Q: The target is ferrous iron transport protein A from Planctomycetota, possibly just one domain of it: MRFLRKVARMSSAISQTLPLELLATGEQGTVIEVDGDPNLVIRLEEIGLHSGVVVRMIQPGSPCILEINHQRYSFRFDESTQVFVDLTP

The starting antibody Fv, numbered sequentially along each chain, is: VH: EVQLVESGGGLVQPGGSLRLSCAASGFTFSGYDMHWVRQAPGKGLEWVASINPGADVTYYADSVKGRFTISADTSKNTAYLQMNSLRAEDTAVYYCAREYKDDEGKNKDALDYWGQGTLVTVSS VL: DIQMTQSPSSLSASVGDRVTITCRASQDISSRLAWYQQKPGKAPKLLIYSASSLQSGVPSRFSGSRSGTDFTLTISSLQPEDFATYYCQQIDQVGGPITFGQGTKVEIK

The two are predicted to dock like this:
Amino acid sequence: MRFLRKVARMSSAISQTLPLELLATGEQGTVIEVDGDPNLVIRLEEIGLHSGVVVRMIQPGSPCILEINHQRYSFRFDESTQVFVDLTP
Amino acid sequence: EVQLVESGGGLVQPGGSLRLSCAASGFTFSGYDMHWVRQAPGKGLEWVASINPGADVTYYADSVKGRFTISADTSKNTAYLQMNSLRAEDTAVYYCAREYKDDEGKNKDALDYWGQGTLVTVSS
Amino acid sequence: DIQMTQSPSSLSASVGDRVTITCRASQDISSRLAWYQQKPGKAPKLLIYSASSLQSGVPSRFSGSRSGTDFTLTISSLQPEDFATYYCQQIDQVGGPITFGQGTKVEIK
């Protein structure tokens, strides 16, 4: 019973990798990659948007509003920058 | 039709305070970033502050940080600029402006509607 | 911070002339550049967004272009109503600070 229930919970967990801009309002993701113009990547990393950090989508779109470490930031992403996240089940 | 109307400008002594208002109509206020841009007499345009009213995210030019506070009341479709510790160099016409969204709701990184401006004069 | 260097600071031209105004960004901003016209005593008016897209209601004699970090506003045939000061502008991708060029005053002979 307990073993089968643990396996069922593990098998129902879904981890998805998607572009950051596709997070819905309130969804969280763990950043796995920040790719783009080196100067912009450095600036994003300086405010804490780097691999391994958890982000919450506050407002999708452009600009998007993200919560990182309990602070909210505005970002204007375009095709020159791609941030990929794993969804947190 | 989209309209932005600034008010609250006037003459104030150095060190004084003023509160500017930007009354918006003709669009869903909470869906748009709002900006204050000022212009000193005979000079160019200078960005002052920005707000995303829905998420209450604010940004300030270094020249006003710590002295000015931008805010919004979405129930009144109004943005505000509280200006404290005013200096002579703050003398300008103050415009509010809306950030452009196209017909598909995508921001275009431009300011499509501006108010008429309100004059702030900081003088002894 | 991103700087916008606009040139010339002023120019004089005749009705019918082709006028070009240049704006240079201190770093790559892609096509995220807008142009504004401001007449004396009036608020600025948006002309061009996304470097080359014409705002609704703006005459087709206005056009914008980009080459790398250099942006150009062109008025193909100057009209008397085009006497004004022109500004370029960008919004930073991180946090959204706005920078304007210094402005170009266009005087009609």

A: Every structure and binding outcome here comes from prediction, not measurement.

Q: What does light-chain Q93E do?

A: Predicted affinity is lower, so the starting design stays the template. Glutamine hydrogen-bonds to target D78 and the R76 backbone. Glutamate reaches target F77 and T81, but gives up those side-chain bonds and puts a negative charge beside D78, which probably repels it.

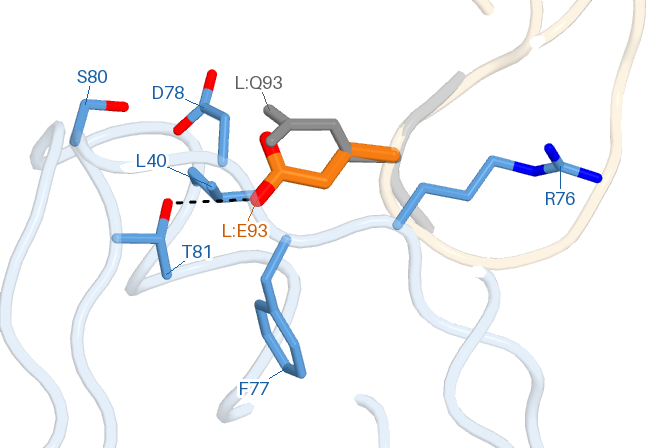
Light-chain Q93E near target L40, R76 and D78, with the old side chain gray, the new one orange and target residues blue. The close-ups each come from a single predicted structure, whose polar contacts are dashed; the discussion ignores those that don't recur across predictions.

Q: And light-chain V94I?

A: It outperforms in silico and becomes the template. Valine rests against target R43, while isoleucine also reaches L40, L44 and F75. The extra carbon seems to fill this hydrophobic patch better.

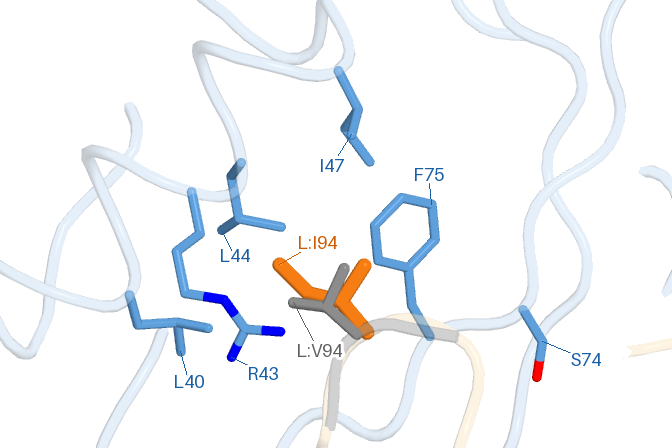
Light-chain V94I with target L40, R43, L44 and F75.

Q: What about light-chain G96I?

A: This variant underperforms in silico and is dropped. Glycine grazes target R76, whereas isoleucine leans on S74. The added contact doesn't explain the loss; perhaps the loop needs glycine's flexibility.

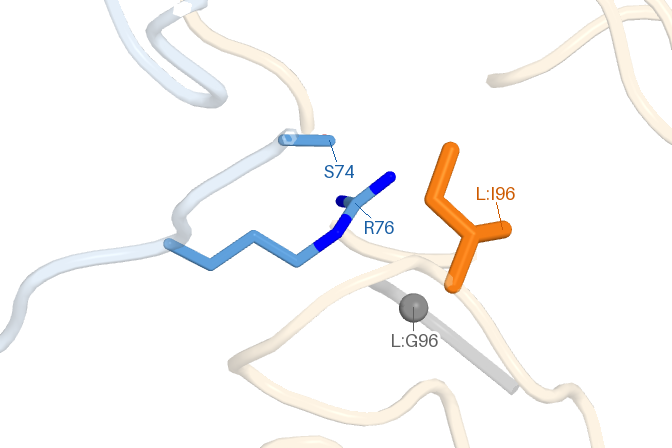
Light-chain G96I beside target S74 and R76.

Q: How does heavy-chain G105N + light-chain S30R fare?

A: Predicted affinity is higher, and both edits join the template. Heavy-chain 105 only brushes target S62 either way. Light-chain 30, previously without stable contact, now lightly meets target D37, D78 and S80. Arginine plausibly suits that acidic area, though neither edit is tested alone.

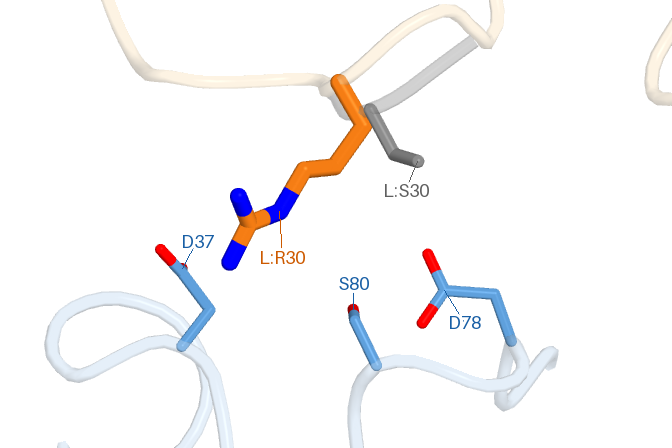
Light-chain S30R near target D37, D78 and S80.

Q: Next is heavy-chain K101L + N105R with light-chain G96H.

A: The combination underperforms badly in silico, so the template stands. Heavy-chain L101 skims target S62 as lysine does, while the other edited positions lose their faint contacts. Heavy-chain N107 also leaves target P63, and light-chain Q93 loses its bond to target D78, suggesting disturbed loops.

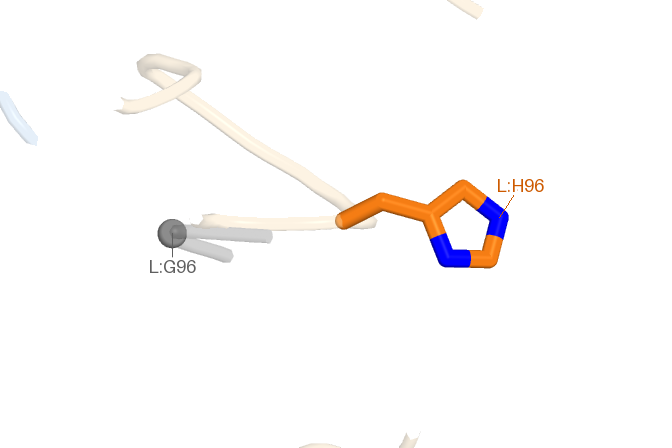
Light-chain G96H, with the old binder overlaid on the new pose and no target residue close enough to draw.

Q: What comes of heavy-chain N107D with light-chain I94V + G95D?

A: Predicted affinity is much lower, and nothing is kept. Heavy-chain D107 adds a salt bridge to target R76, and light-chain D95 preserves the backbone bond to target S74. Light-chain V94 touches target I47 but gives up L40 and F75. Undoing the isoleucine probably contributes, and replacing glycine may strain the loop.

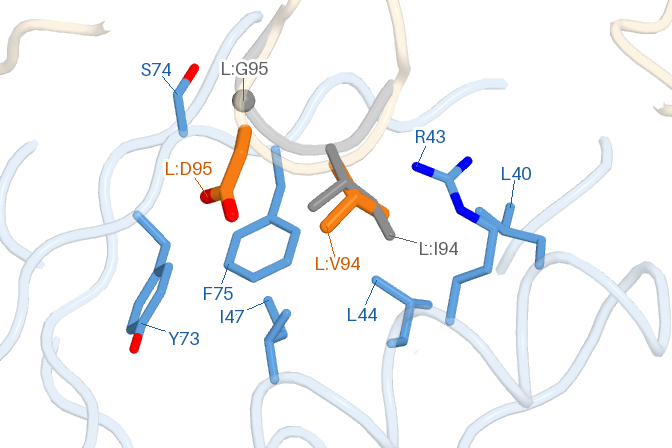
Light-chain I94V + G95D with target L40, L44, S74 and F75.

Q: And heavy-chain V57L + K106E?

A: They perform about level with the template in silico and are not adopted. Leucine keeps valine's contacts with target I65 and R72 and adds S74. Heavy-chain 106 has no lasting contact with either charge, which may explain the tolerance.

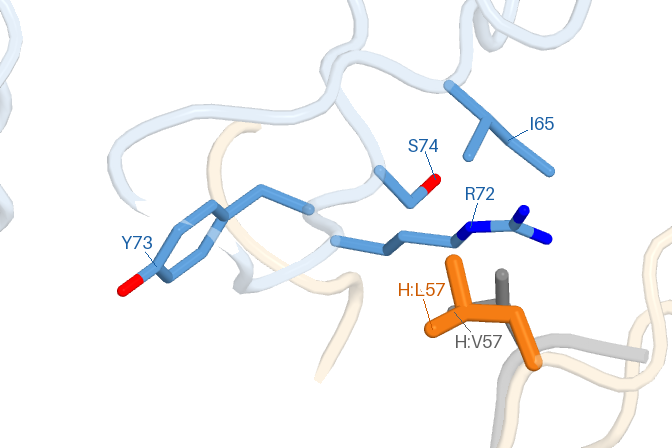
Heavy-chain V57L against target I65, R72 and S74.

Q: What happens with heavy-chain D33N + N107P and light-chain Q93P?

A: Predicted affinity is much higher, making this the template. Heavy-chain 33 trades a salt bridge with target R76 for a hydrogen bond to S74. Heavy-chain 107 moves from target S62 and P63 to D78. Light-chain P93 loses glutamine's side-chain bonds but retains contact with target L40 and the R76 backbone.

Elsewhere, heavy-chain S30 and N52 gain bonds to target Q59, while heavy-chain D109 loses its bridge to target R76. The prolines may stiffen their loops into a better fit, but the credit belongs to the set.

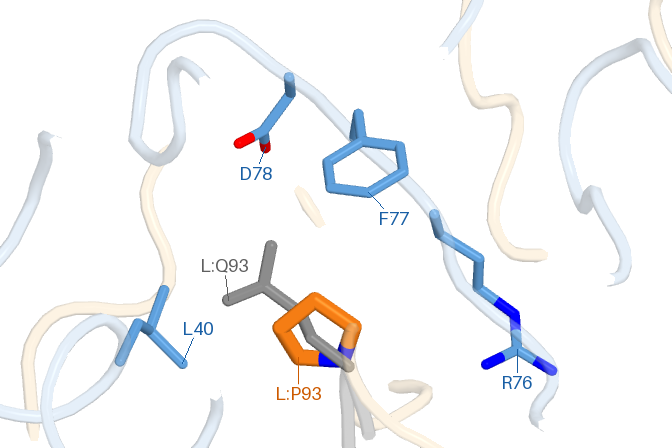
Light-chain Q93P near target L40, R76 and D78.

Q: How about heavy-chain E99S + N105Q?

A: The pair underperforms by a wide margin in silico and is discarded. In the template, heavy-chain E99 lies against target P63 and salt-bridges R76, while heavy-chain N105 meets target E21 and hydrogen-bonds to the G61 backbone. Neither replacement holds a contact. Heavy-chain D109 regains its bridge to target R76, apparently without compensating.

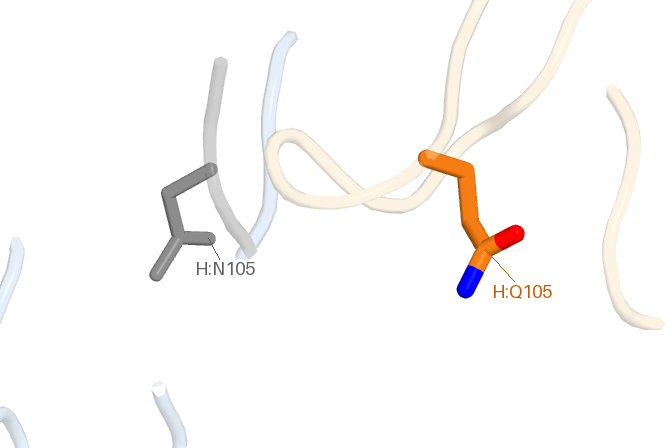
Heavy-chain N105Q, with the old binder overlaid on the new pose and no target residue near enough to show.

Q: What does heavy-chain P107D do alone?

A: Predicted affinity is far lower, so proline stays. Aspartate leaves target D78 for S62 and P63, and heavy-chain S30, N33 and N52 lose hydrogen bonds to target Q59 or S74. Proline thus seems to support the wider binding arrangement.

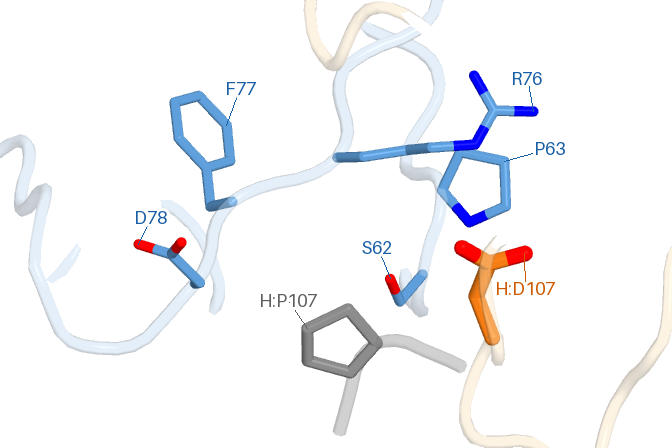
Heavy-chain P107D with target S62, P63 and D78.

Q: And heavy-chain E104D + K106W with light-chain P93I?

A: This variant underperforms heavily in silico, leaving the template unchanged. Heavy-chain 104 loses target M1, heavy-chain W106 picks up target M1 and R2, and light-chain I93 adds packing against target R76 and F77. However, light-chain R30 and R32 lose their bonds to target D37 and S80, respectively, which may outweigh the gains.

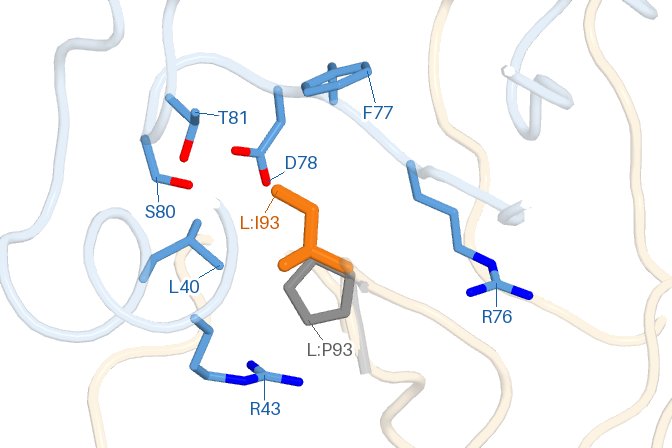
Light-chain P93I near target L40, R76 and F77.

Q: What follows from heavy-chain V57D?

A: Much lower predicted affinity rules it out. Valine contacts target I65, R72 and Y73; aspartate keeps only I65, with no salt bridge to R72. Since a leucine variant is tolerated, this site probably prefers a nonpolar side chain.

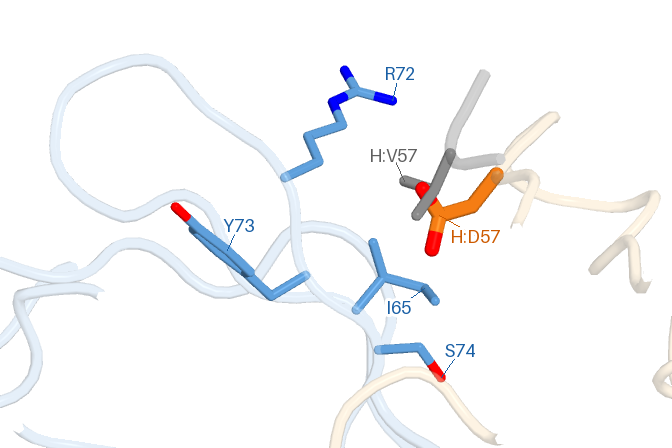
Heavy-chain V57D beside target I65, R72 and Y73.

Q: What about heavy-chain G54D + light-chain P93V?

A: They underperform markedly in silico, and the template holds. Heavy-chain 54 remains at the fringe of target Q59, and light-chain V93 adds contact with target R76. Heavy-chain hydrogen bonds to target Q59 and S74 are lost, though, and either edit could be shifting the fit.

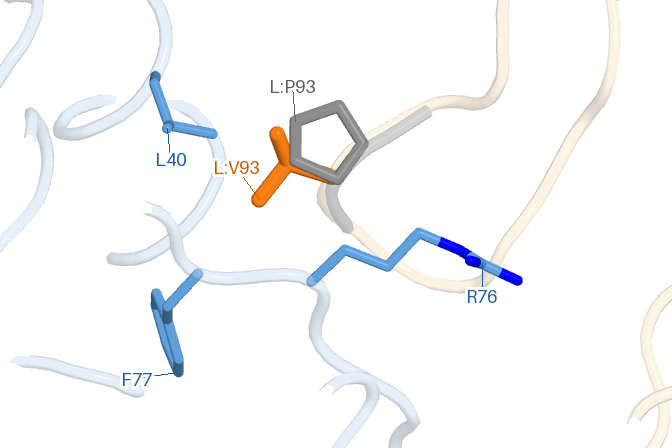
Light-chain P93V with target L40, R76 and F77.

Q: How does heavy-chain S30R + N33R turn out?

A: Predicted affinity is far lower, and both are set aside. In the template, these positions hydrogen-bond to target Q59 and S74. The variant's placement is too uncertain to assign contacts, so crowding by the arginines is only a guess.

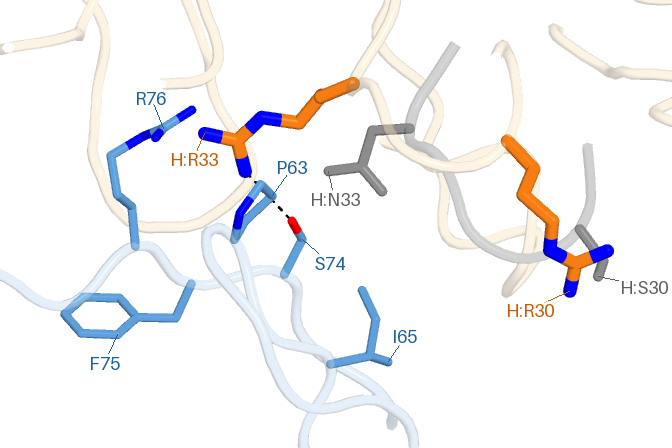
Heavy-chain S30R + N33R with target P63, I65, S74 and R76.

Q: And heavy-chain Y59W + E104R + D109N?

A: In silico it underperforms, so it is not carried forward. Heavy-chain W59 lies against target S74 but lacks the hydroxyl that bonds to its backbone. Heavy-chain 104 moves from target M1 to E21 and L22, while heavy-chain 109 stays marginal to target R76. Heavy-chain V57 also loses target I65 and Y73. The lost bond and packing may both contribute.

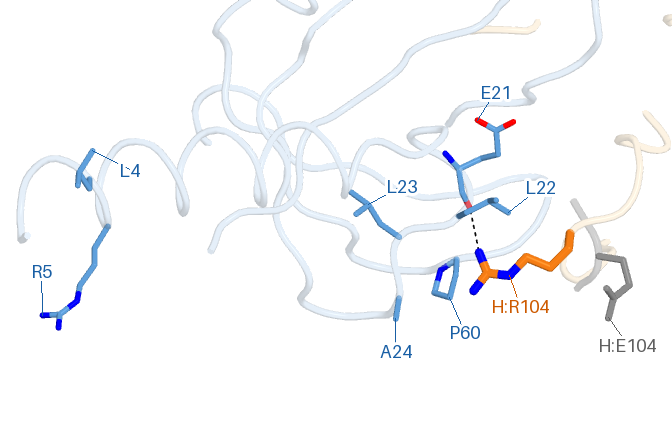
Heavy-chain E104R near target R5, E21 and L22.

Q: Which design is best overall?

A: It carries heavy-chain D33N + G105N + N107P and light-chain S30R + Q93P + V94I, with a confidently modelled interface and much higher predicted affinity than the start: VH: EVQLVESGGGLVQPGGSLRLSCAASGFTFSGYNMHWVRQAPGKGLEWVASINPGADVTYYADSVKGRFTISADTSKNTAYLQMNSLRAEDTAVYYCAREYKDDENKPKDALDYWGQGTLVTVSS VL: DIQMTQSPSSLSASVGDRVTITCRASQDIRSRLAWYQQKPGKAPKLLIYSASSLQSGVPSRFSGSRSGTDFTLTISSLQPEDFATYYCQQIDPIGGPITFGQGTKVEIK

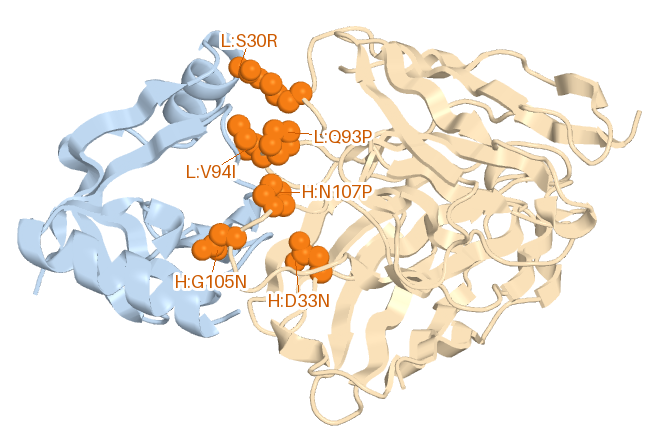
The final complex, with the target pale blue, the binder pale orange and changed side chains as orange spheres.

Q: What does this target want from a binder?

A: The predictions favor nonpolar side chains at light-chain 94, where isoleucine meets target L44 and F75, and at heavy-chain 57, against target I65 and Y73. They favor complementary charges: heavy-chain E99 opposite target R76, light-chain D92 opposite target R43, and light-chain R30 and R32 opposite target D37 and D78.

Target S74 takes hydrogen bonds from heavy-chain N33 and Y59 and the light-chain G95 backbone, while heavy-chain S30 and N52 hold target Q59. Proline is favored at heavy-chain 107 and possibly light-chain 93, where its effect is never isolated.

The predictions argue against acidic residues at light-chain 93 or heavy-chain 57 and 107, and against bulk at light-chain 96. Extra contacts or salt bridges are not enough when established ones are lost elsewhere.